Client: My target is subunit C of the F420H2 dehydrogenase from Methanosarcinales.

Target sequence: MATDKTIMVELTDAFSDAISDVDVPSANRAEAKIDGSKVTEIMQFLRDKGFDHLSCISGVDYPPDKMEVVYHVTSYSAPLIITLKATLPRDDPNIDSLCAIYWNANWYERETWEMFGIVFNDCPYLKVLILPEEMDGEWPMRRDYAGYPNAT

Starting minibinder, 93 residues: GLEIFVRGSRYELRLREMESPLDGREVYMITIRDLRAPEDDPDNPEAFRELRTYIQDPGDAERAIHLLPIIAKKFIPESLEPGEPIEVRVTRQ

Folding the sequences together gives this model.
């Protein structure tokens, strides 16, 4: 068990009703599930604790009814990478943008949006980033995407 | 694991089957590198030096592999031009 002063204990104490499934699989990695409605508050808390680096945002499609946004935030001084996962309804997948907190969030949010159709609320710039313009709105990483056969 | 590398005159694309450096899970990493960009520019959303994305579900291997030629259509259009040099490498470990 980590000491009672570890960042994951502090995070859970601050957001007890919005954090679950906390795990520390190694000395340099931690993870948890989060309530997506608290994403900006959680990320601001972590930044204030020295997690200065947003390392990735990505998506996972779980048909028929949910999607997941996966965040990786890093403190090089700890050192520690924290993985945070937010479950979203597949019908209307949305979550607040992190662009006000991490300058590089926009590129990851555009990428996740163009692949899955997950909307990042108040994202300042939403245009396809790595897909051809003609594929806007096709969401090719959704598991039911008709343009390619899905793996069974 | 699998690696596919495609390099044109300005951009290089890479797909790698690998253990994520972020969480230790098996992922497909796709990178797009602008060989001419000096720096990422936070005020210009089209000016990146290198983009990295991780496909978190390894059961999506077929979908990850199919994305690469789609992305190449955007970033390596010289693959559509006769005589343009394109480097392609496929490695499986």
């Amino acid at each position: 068990m980590a000491t009672d002063k570890t960042i994951m204990v502090e995070l859970t104490d601050a957001f007890s009703d919005a954090i679950s499934d906390v795990d520390v699989p190694s000395a340099n990695r931690a993870e948890a599930k989060i309530d997506g409605s608290k994403v900006t508050e959680i990320m601001q808390f972590l930044r204030d604790k020295g997690f200065d680096h947003l390392s990735c945002i990505s998506g996972v499609d779980y048909p028929p009814d949910k999607m997941e946004v996966v965040y990786h935030v890093t403190s090089y001084s700890a050192p520690l990478i924290i993985t945070l996962k937010a479950t979203l309804p597949r019908d209307d997948p949305n979550i607040d943008s992190l662009c006000a907190i991490y300058w590089n969030a926009n590129w990851y949010e555009r990428e996740t949006w163009e692949m899955f159709g997950i909307v990042f609320n108040d994202c300042p710039y939403l245009k396809v980033l790595i897909l051809p313009e003609e594929m806007d709105g096709e969401w090719p990483m959704r598991r039911d995407y008709a343009g390619y056969p899905n793996a069974t | 694991g699998l690696e596919i590398f495609v390099r044109g005159s300005r951009y290089e694309l890479r797909l790698r089957e690998m253990e994520s450096p972020l969480d230790g899970r098996e992922v497909y990493m796709i990178t797009i590198r602008d060989l001419r960009a000096p720096e990422d520019d936070p005020d210009n959303p089209e000016a990146f030096r290198e983009l990295r994305t991780y496909i978190q579900d390894p059961g999506d291997a077929e979908r990850a592999i199919h994305l690469l030629p789609i992305i190449a259509k955007k970033f390596i259009p010289e693959s559509l031009e006769p005589g343009e040099p394109i480097e392609v490498r496929v490695t499986r470990q």

What is the site like?

Consultant: It spans a sheet carrying the target's Cys56, Val60 and His72, and a hydrophobic surface around Trp107, Leu129, Ile130 and Met141, with Glu134 and Arg143 adding charge. The structures are computed, and every verdict on binding rests on a prediction about the interface, with nothing measured.

Client: Take the best binder so far as the parent each time. What do the substitutions E46D and R63Y do?

Consultant: Predicted binding stays about the same. The shorter acid at binder loop position 46 keeps the salt bridge to target Arg110 and the hydrogen bond to Tyr125. In the binder's helix, Tyr63 lies against target Met141 and Arg143 much as arginine does.

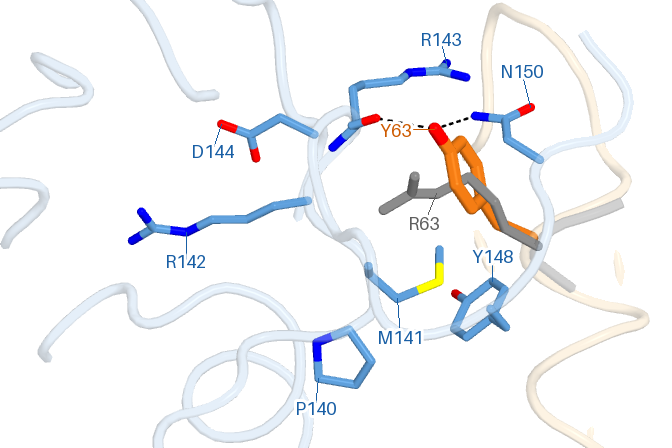
R63Y, with the old side chain gray, the new one orange, and target residues including Met141 and Arg143 blue. In every panel, a dashed line is a polar contact in that particular model; only those that persist from model to model count as bonds in the text.

Client: And R25G with E62Q?

Consultant: The modelled interaction is essentially unchanged. Glycine at binder strand position 25 removes both a salt bridge to target Glu31 and a like-charge encounter with Lys85, which may cancel out. Helix position 62 has no lasting contact either way.

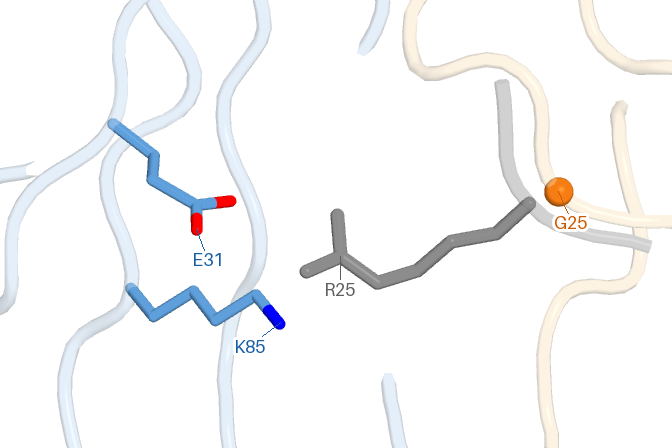
R25G beside target Glu31 and Lys85.

Client: What about S20D and P77I?

Consultant: This candidate is predicted to bind better and becomes the parent. Binder strand position 20 only grazes target Arg29 before and after, and helix position 77 has no steady partner, so direct contacts don't explain the gain. The binder shifts, bringing its Pro45 and Glu46 against target Trp107 while Glu46 releases Arg110 and Tyr125.

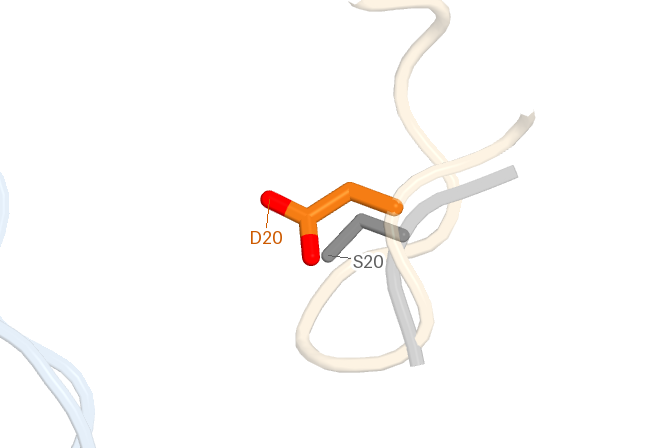
S20D, with no target residue near enough to draw.

Client: How does H66E with Q93R fare?

Consultant: The modelled interaction gets much weaker. Glu66 in the binder's helix rests on target Tyr148, as histidine does, and terminal residue 93 has no stable contact in either form. The contacts offer no clear cause.

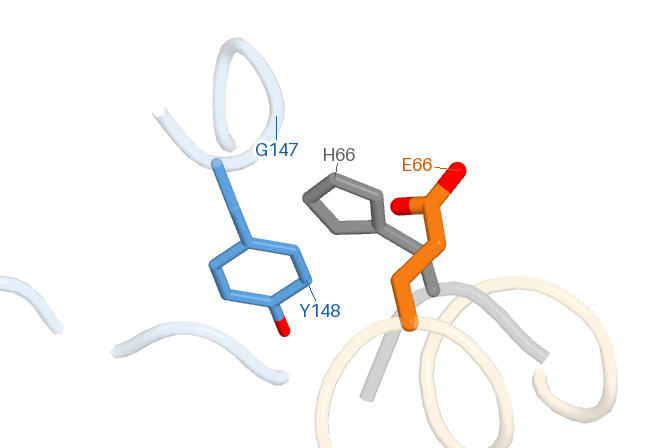
H66E near target Gly147 and Tyr148.

Client: Y54L and I70S?

Consultant: That pair is predicted to bind worse. The binder's strand residue Tyr54 touches target Val60 and hydrogen-bonds to His72; leucine has no hydroxyl and meets Cys56 instead. In the helix, Ser70 keeps target Pro132 but loses Met135, which a small polar side chain is poorly suited to cover. Either loss could matter.

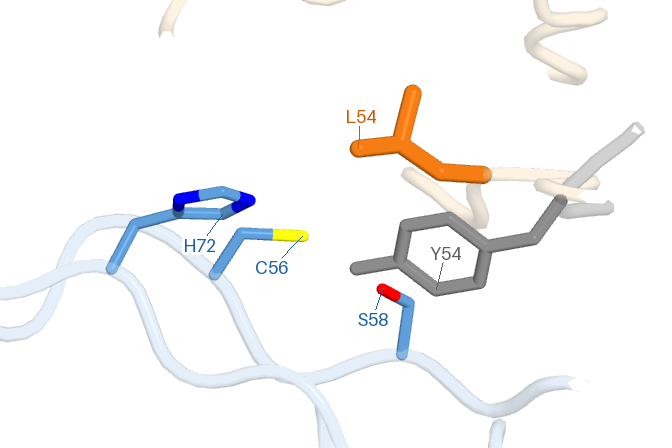
Y54L with target Cys56, Ser58 and His72, the old binder laid onto the new pose.

Client: What happens with D20Y and Q56E?

Consultant: The modelled interaction gets weaker. Binder loop residue 56 leaves target Tyr62 and Arg143 for Ser58, Val60, Val70 and His72, and the binder's Tyr20 also hydrogen-bonds to His72. In the shifted pose, binder Leu22 and Asp23 lose that histidine, so the new contacts may displace more useful ones.

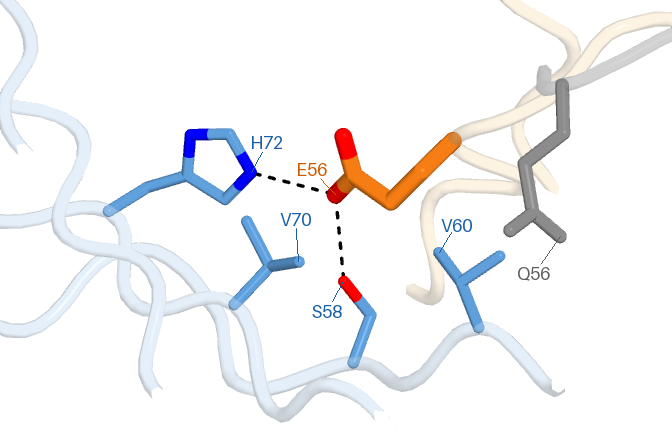
Q56E with target Ser58, Val60, Val70 and His72, the old binder overlaid on the new pose.

Client: Suppose E46D comes with R63A.

Consultant: It is predicted to bind far worse. Binder Asp46 trades target Trp107 for a salt bridge to Arg110, and Ala63 trades Arg143 for Met141 and Tyr148. The pose moves, and binder Pro45 also leaves Trp107. Since tyrosine is tolerated at 63 alongside E46D, bulk there may matter more than charge, though the parents differ.

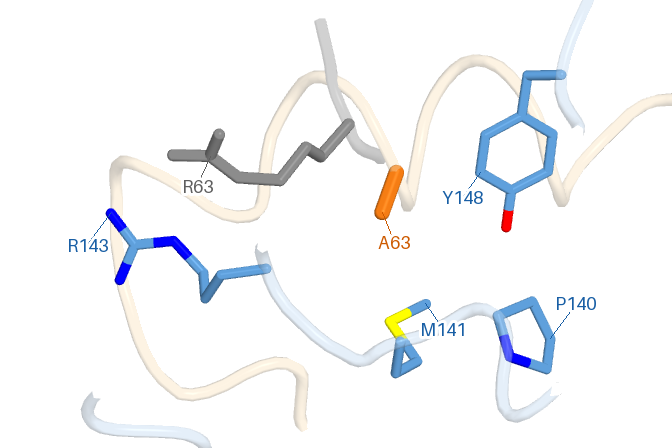
R63A among target Pro140, Met141, Arg143 and Tyr148.

Client: And L22V with P45W?

Consultant: Predicted binding is much worse. Both sit in binder loops. The shorter Val22 gives up target Ser55 and His72 for Arg29 and Ile81, while Trp45 spreads over Trp103, Asn104 and Trp107. The salt bridge from binder Lys73 to target Glu134 also goes. The wider aromatic contact apparently cannot offset the disruption.

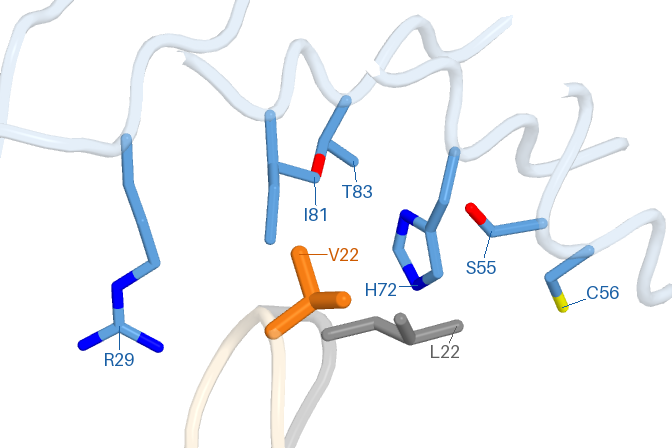
L22V with target Arg29, Ser55, His72 and Ile81.

Client: What do E46Y and I55L give?

Consultant: The modelled interaction gets stronger, and both substitutions pass into the parent. Where binder Glu46 leans on target Trp107, Tyr46 lies against Leu129 and hydrogen-bonds to its backbone, a natural job for a ring tipped with a hydroxyl. Binder Pro45 and Arg49 join it on Leu129. Loop position 55 has no steady contact either way, so tyrosine is the likelier cause, though it isn't tested alone.

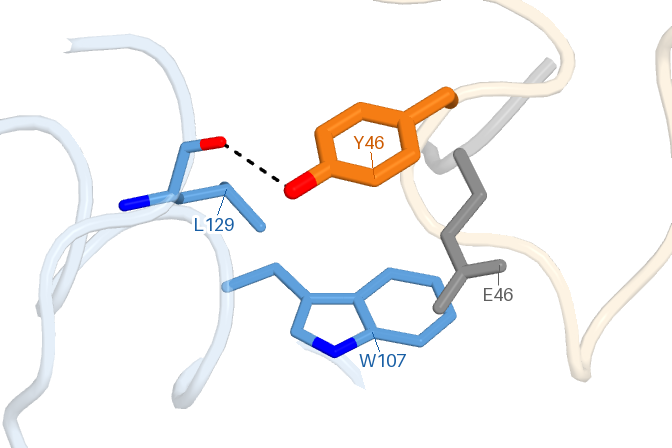
E46Y beside target Trp107 and Leu129.

Client: P45L and I70V?

Consultant: This candidate is predicted to bind far worse. Binder Leu45 keeps target Trp107 but loses Leu129, as does binder Arg49. The smaller Val70 holds target Pro132 and Met135 but no longer reaches Tyr148. Proline's rigidity may help position the loop, but either substitution could be responsible.

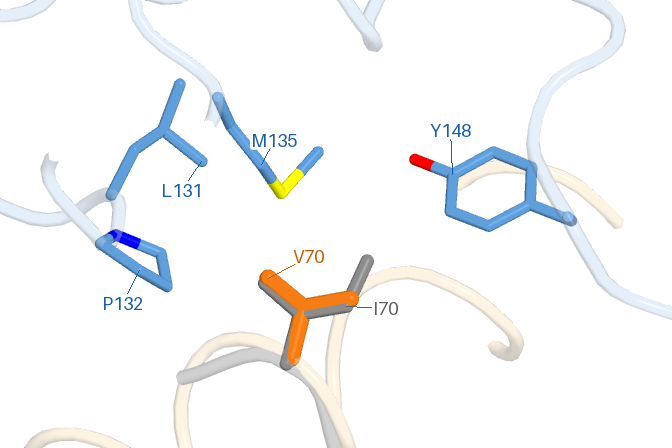
I70V with target Leu131, Pro132, Met135 and Tyr148.

Client: How about Y46W with L67E?

Consultant: The modelled interaction gets far weaker, and no reliable arrangement of the complex emerges. In the parent, helix residue Leu67 nestles against target Met115, Pro140 and Met141, a greasy patch where burying a charge is probably costly. Tryptophan at binder position 46 also lacks tyrosine's hydroxyl for bonding to target Leu129.

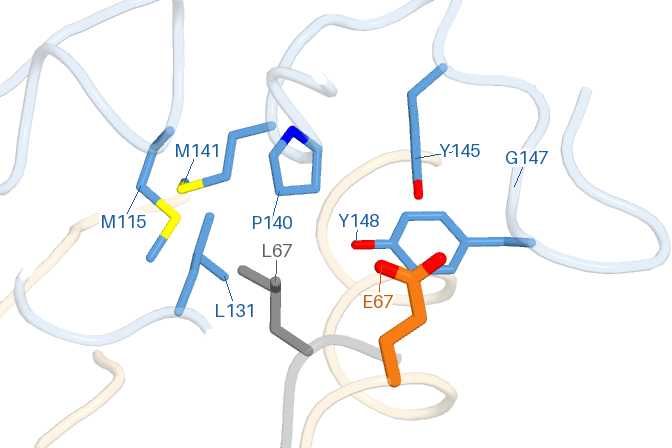
L67E near target Met115, Pro140 and Met141, the variant laid onto the parent's pose.

Client: What if H66E is paired with E81D?

Consultant: Predicted binding hardly moves. Binder Glu66 retains target Tyr148, and loop position 81 has no steady partner with either acid. Glutamate is therefore tolerable at 66 here, which suggests that Q93R or the different parent accounts for the earlier drop.

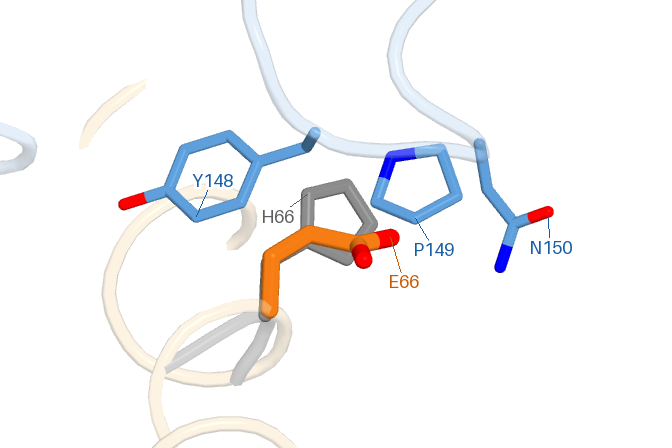
H66E beside target Tyr148, Pro149 and Asn150.

Client: And H66E with T53L?

Consultant: It is predicted to bind about as well as the parent, which stays. Binder strand residue 53 touches target Met141 as threonine or leucine, and Glu66 remains on Tyr148. Elsewhere gains and losses may balance: binder Arg25 finds target Glu68, for example, while binder Arg63 loses its hydrogen bond to the Arg143 backbone.

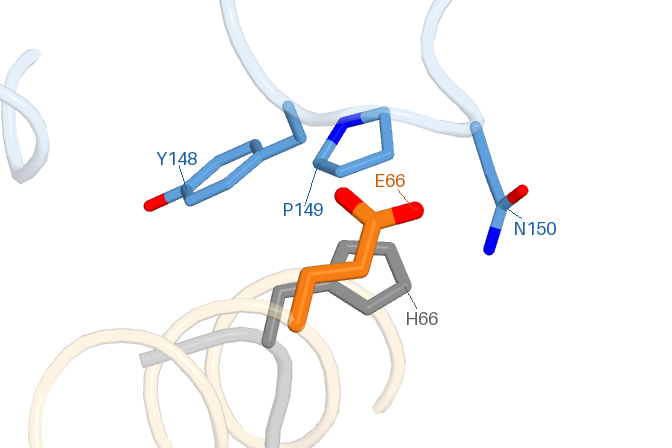
H66E with target residues Tyr148 through Asn150.

Client: I30L and H66R?

Consultant: The modelled interaction holds level. Binder strand position 30 has no lasting target contact before or after, and Arg66 lets go of target Tyr148. That contact from position 66 seems dispensable.

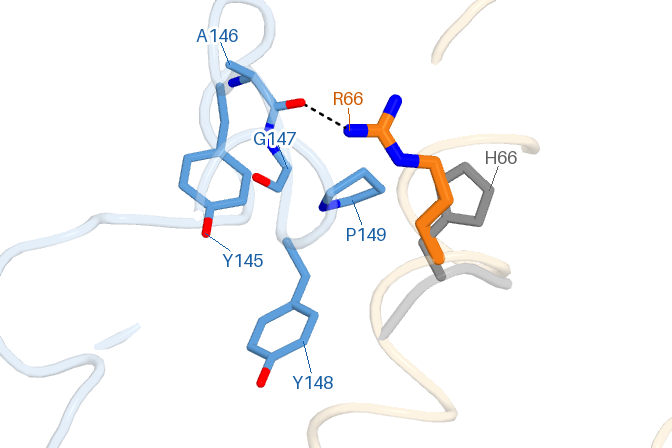
H66R with target residues Tyr145 through Pro149.

Client: What about P45K with D60E?

Consultant: Predicted binding is far worse. Glu60 in the binder's helix preserves the salt bridge to target Arg143, while binder Lys45 keeps Trp107 but loses Leu129. Tryptophan, leucine and lysine at 45 all accompany large drops, which points to a need for proline, although each comes with a second substitution.

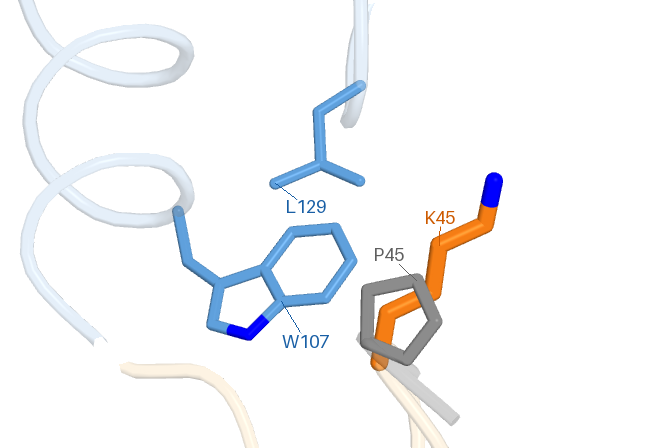
P45K next to target Trp107 and Leu129.

Client: R52L and Q56L?

Consultant: The modelled interaction gets much weaker, leaving the binder's placement uncertain. In the parent, strand residue Arg52 lies along target Cys56 and Ser58, and Gln56 touches and hydrogen-bonds to Tyr62. Leucine has neither arginine's reach nor glutamine's polar tip, so it may suit this partly polar surface poorly.

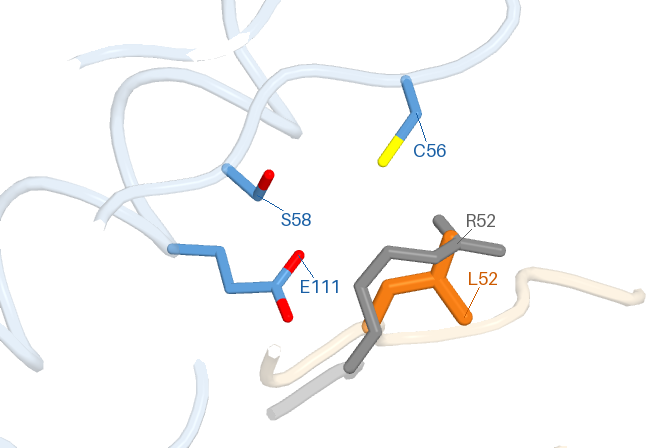
R52L with target Cys56, Ser58 and Glu111.

Client: How does E26Q with T53L do?

Consultant: It is predicted to bind better, and both substitutions are kept. Binder Leu53 still meets target Met141, plausibly a better hydrophobic match than threonine, while strand position 26 has no steady contact either way. Binder Arg25 gains a salt bridge to target Glu68, and binder Gln56 swaps its hydrogen bond to Tyr62 for one to the Asp61 backbone, also touching Val60. Since T53L brings no gain alongside H66E, leucine alone cannot take the credit.

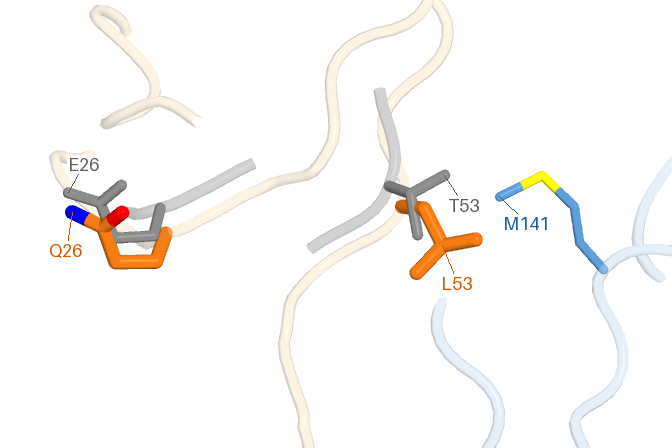
T53L and E26Q, with target Met141.

Client: Which design is best overall?

Consultant: That candidate, which carries S20D, E26Q, E46Y, T53L, I55L and P77I. It is predicted to bind far better than the start, with a confidently modelled interface.

Its sequence: GLEIFVRGSRYELRLREMEDPLDGRQVYMITIRDLRAPEDDPDNPYAFRELRLYLQDPGDAERAIHLLPIIAKKFIIESLEPGEPIEVRVTRQ

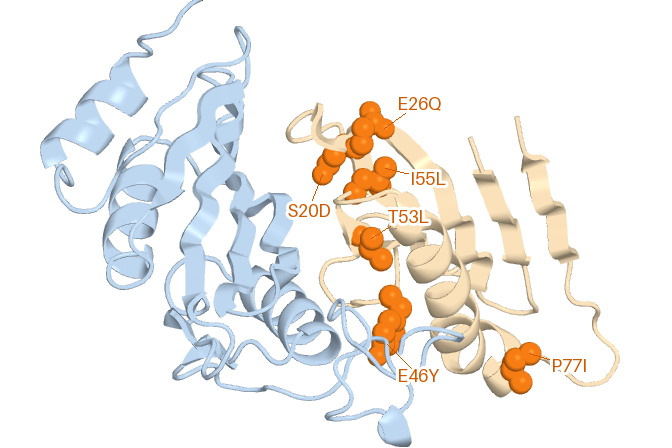
The whole final complex, with the target pale blue, the binder pale orange, and side chains that differ from the start as orange spheres.

Client: So what does this target want from a binder?

Consultant: The predictions favor a hydrophobic centre: binder Leu51, Leu53 and Leu67 around target Met141, binder Ile70 on Pro132 and Met135, and binder Ile32, Ile71 and Phe75 around Ile130. Beside it, they favor a rigid proline at binder position 45 against target Trp107 and Leu129, and a tyrosine at 46 that both covers Leu129 and bonds to its backbone.

Across the target's sheet, they favor keeping the binder's hydrophobic Leu22, long Arg52, aromatic Tyr54 and polar Gln56. At the rim, binder acids at 57 and 60 pair with target Arg143, a large side chain at 63 lies against it, and binder Lys73 pairs with Glu134. Binder position 66 can accept either charge.

They argue against replacing binder Pro45, putting a charge at 67, shrinking 22, 63 or 70, and using leucine in place of the polar side chains at 52, 54 and 56. Because the substitutions come in pairs, each of those warnings is an inference.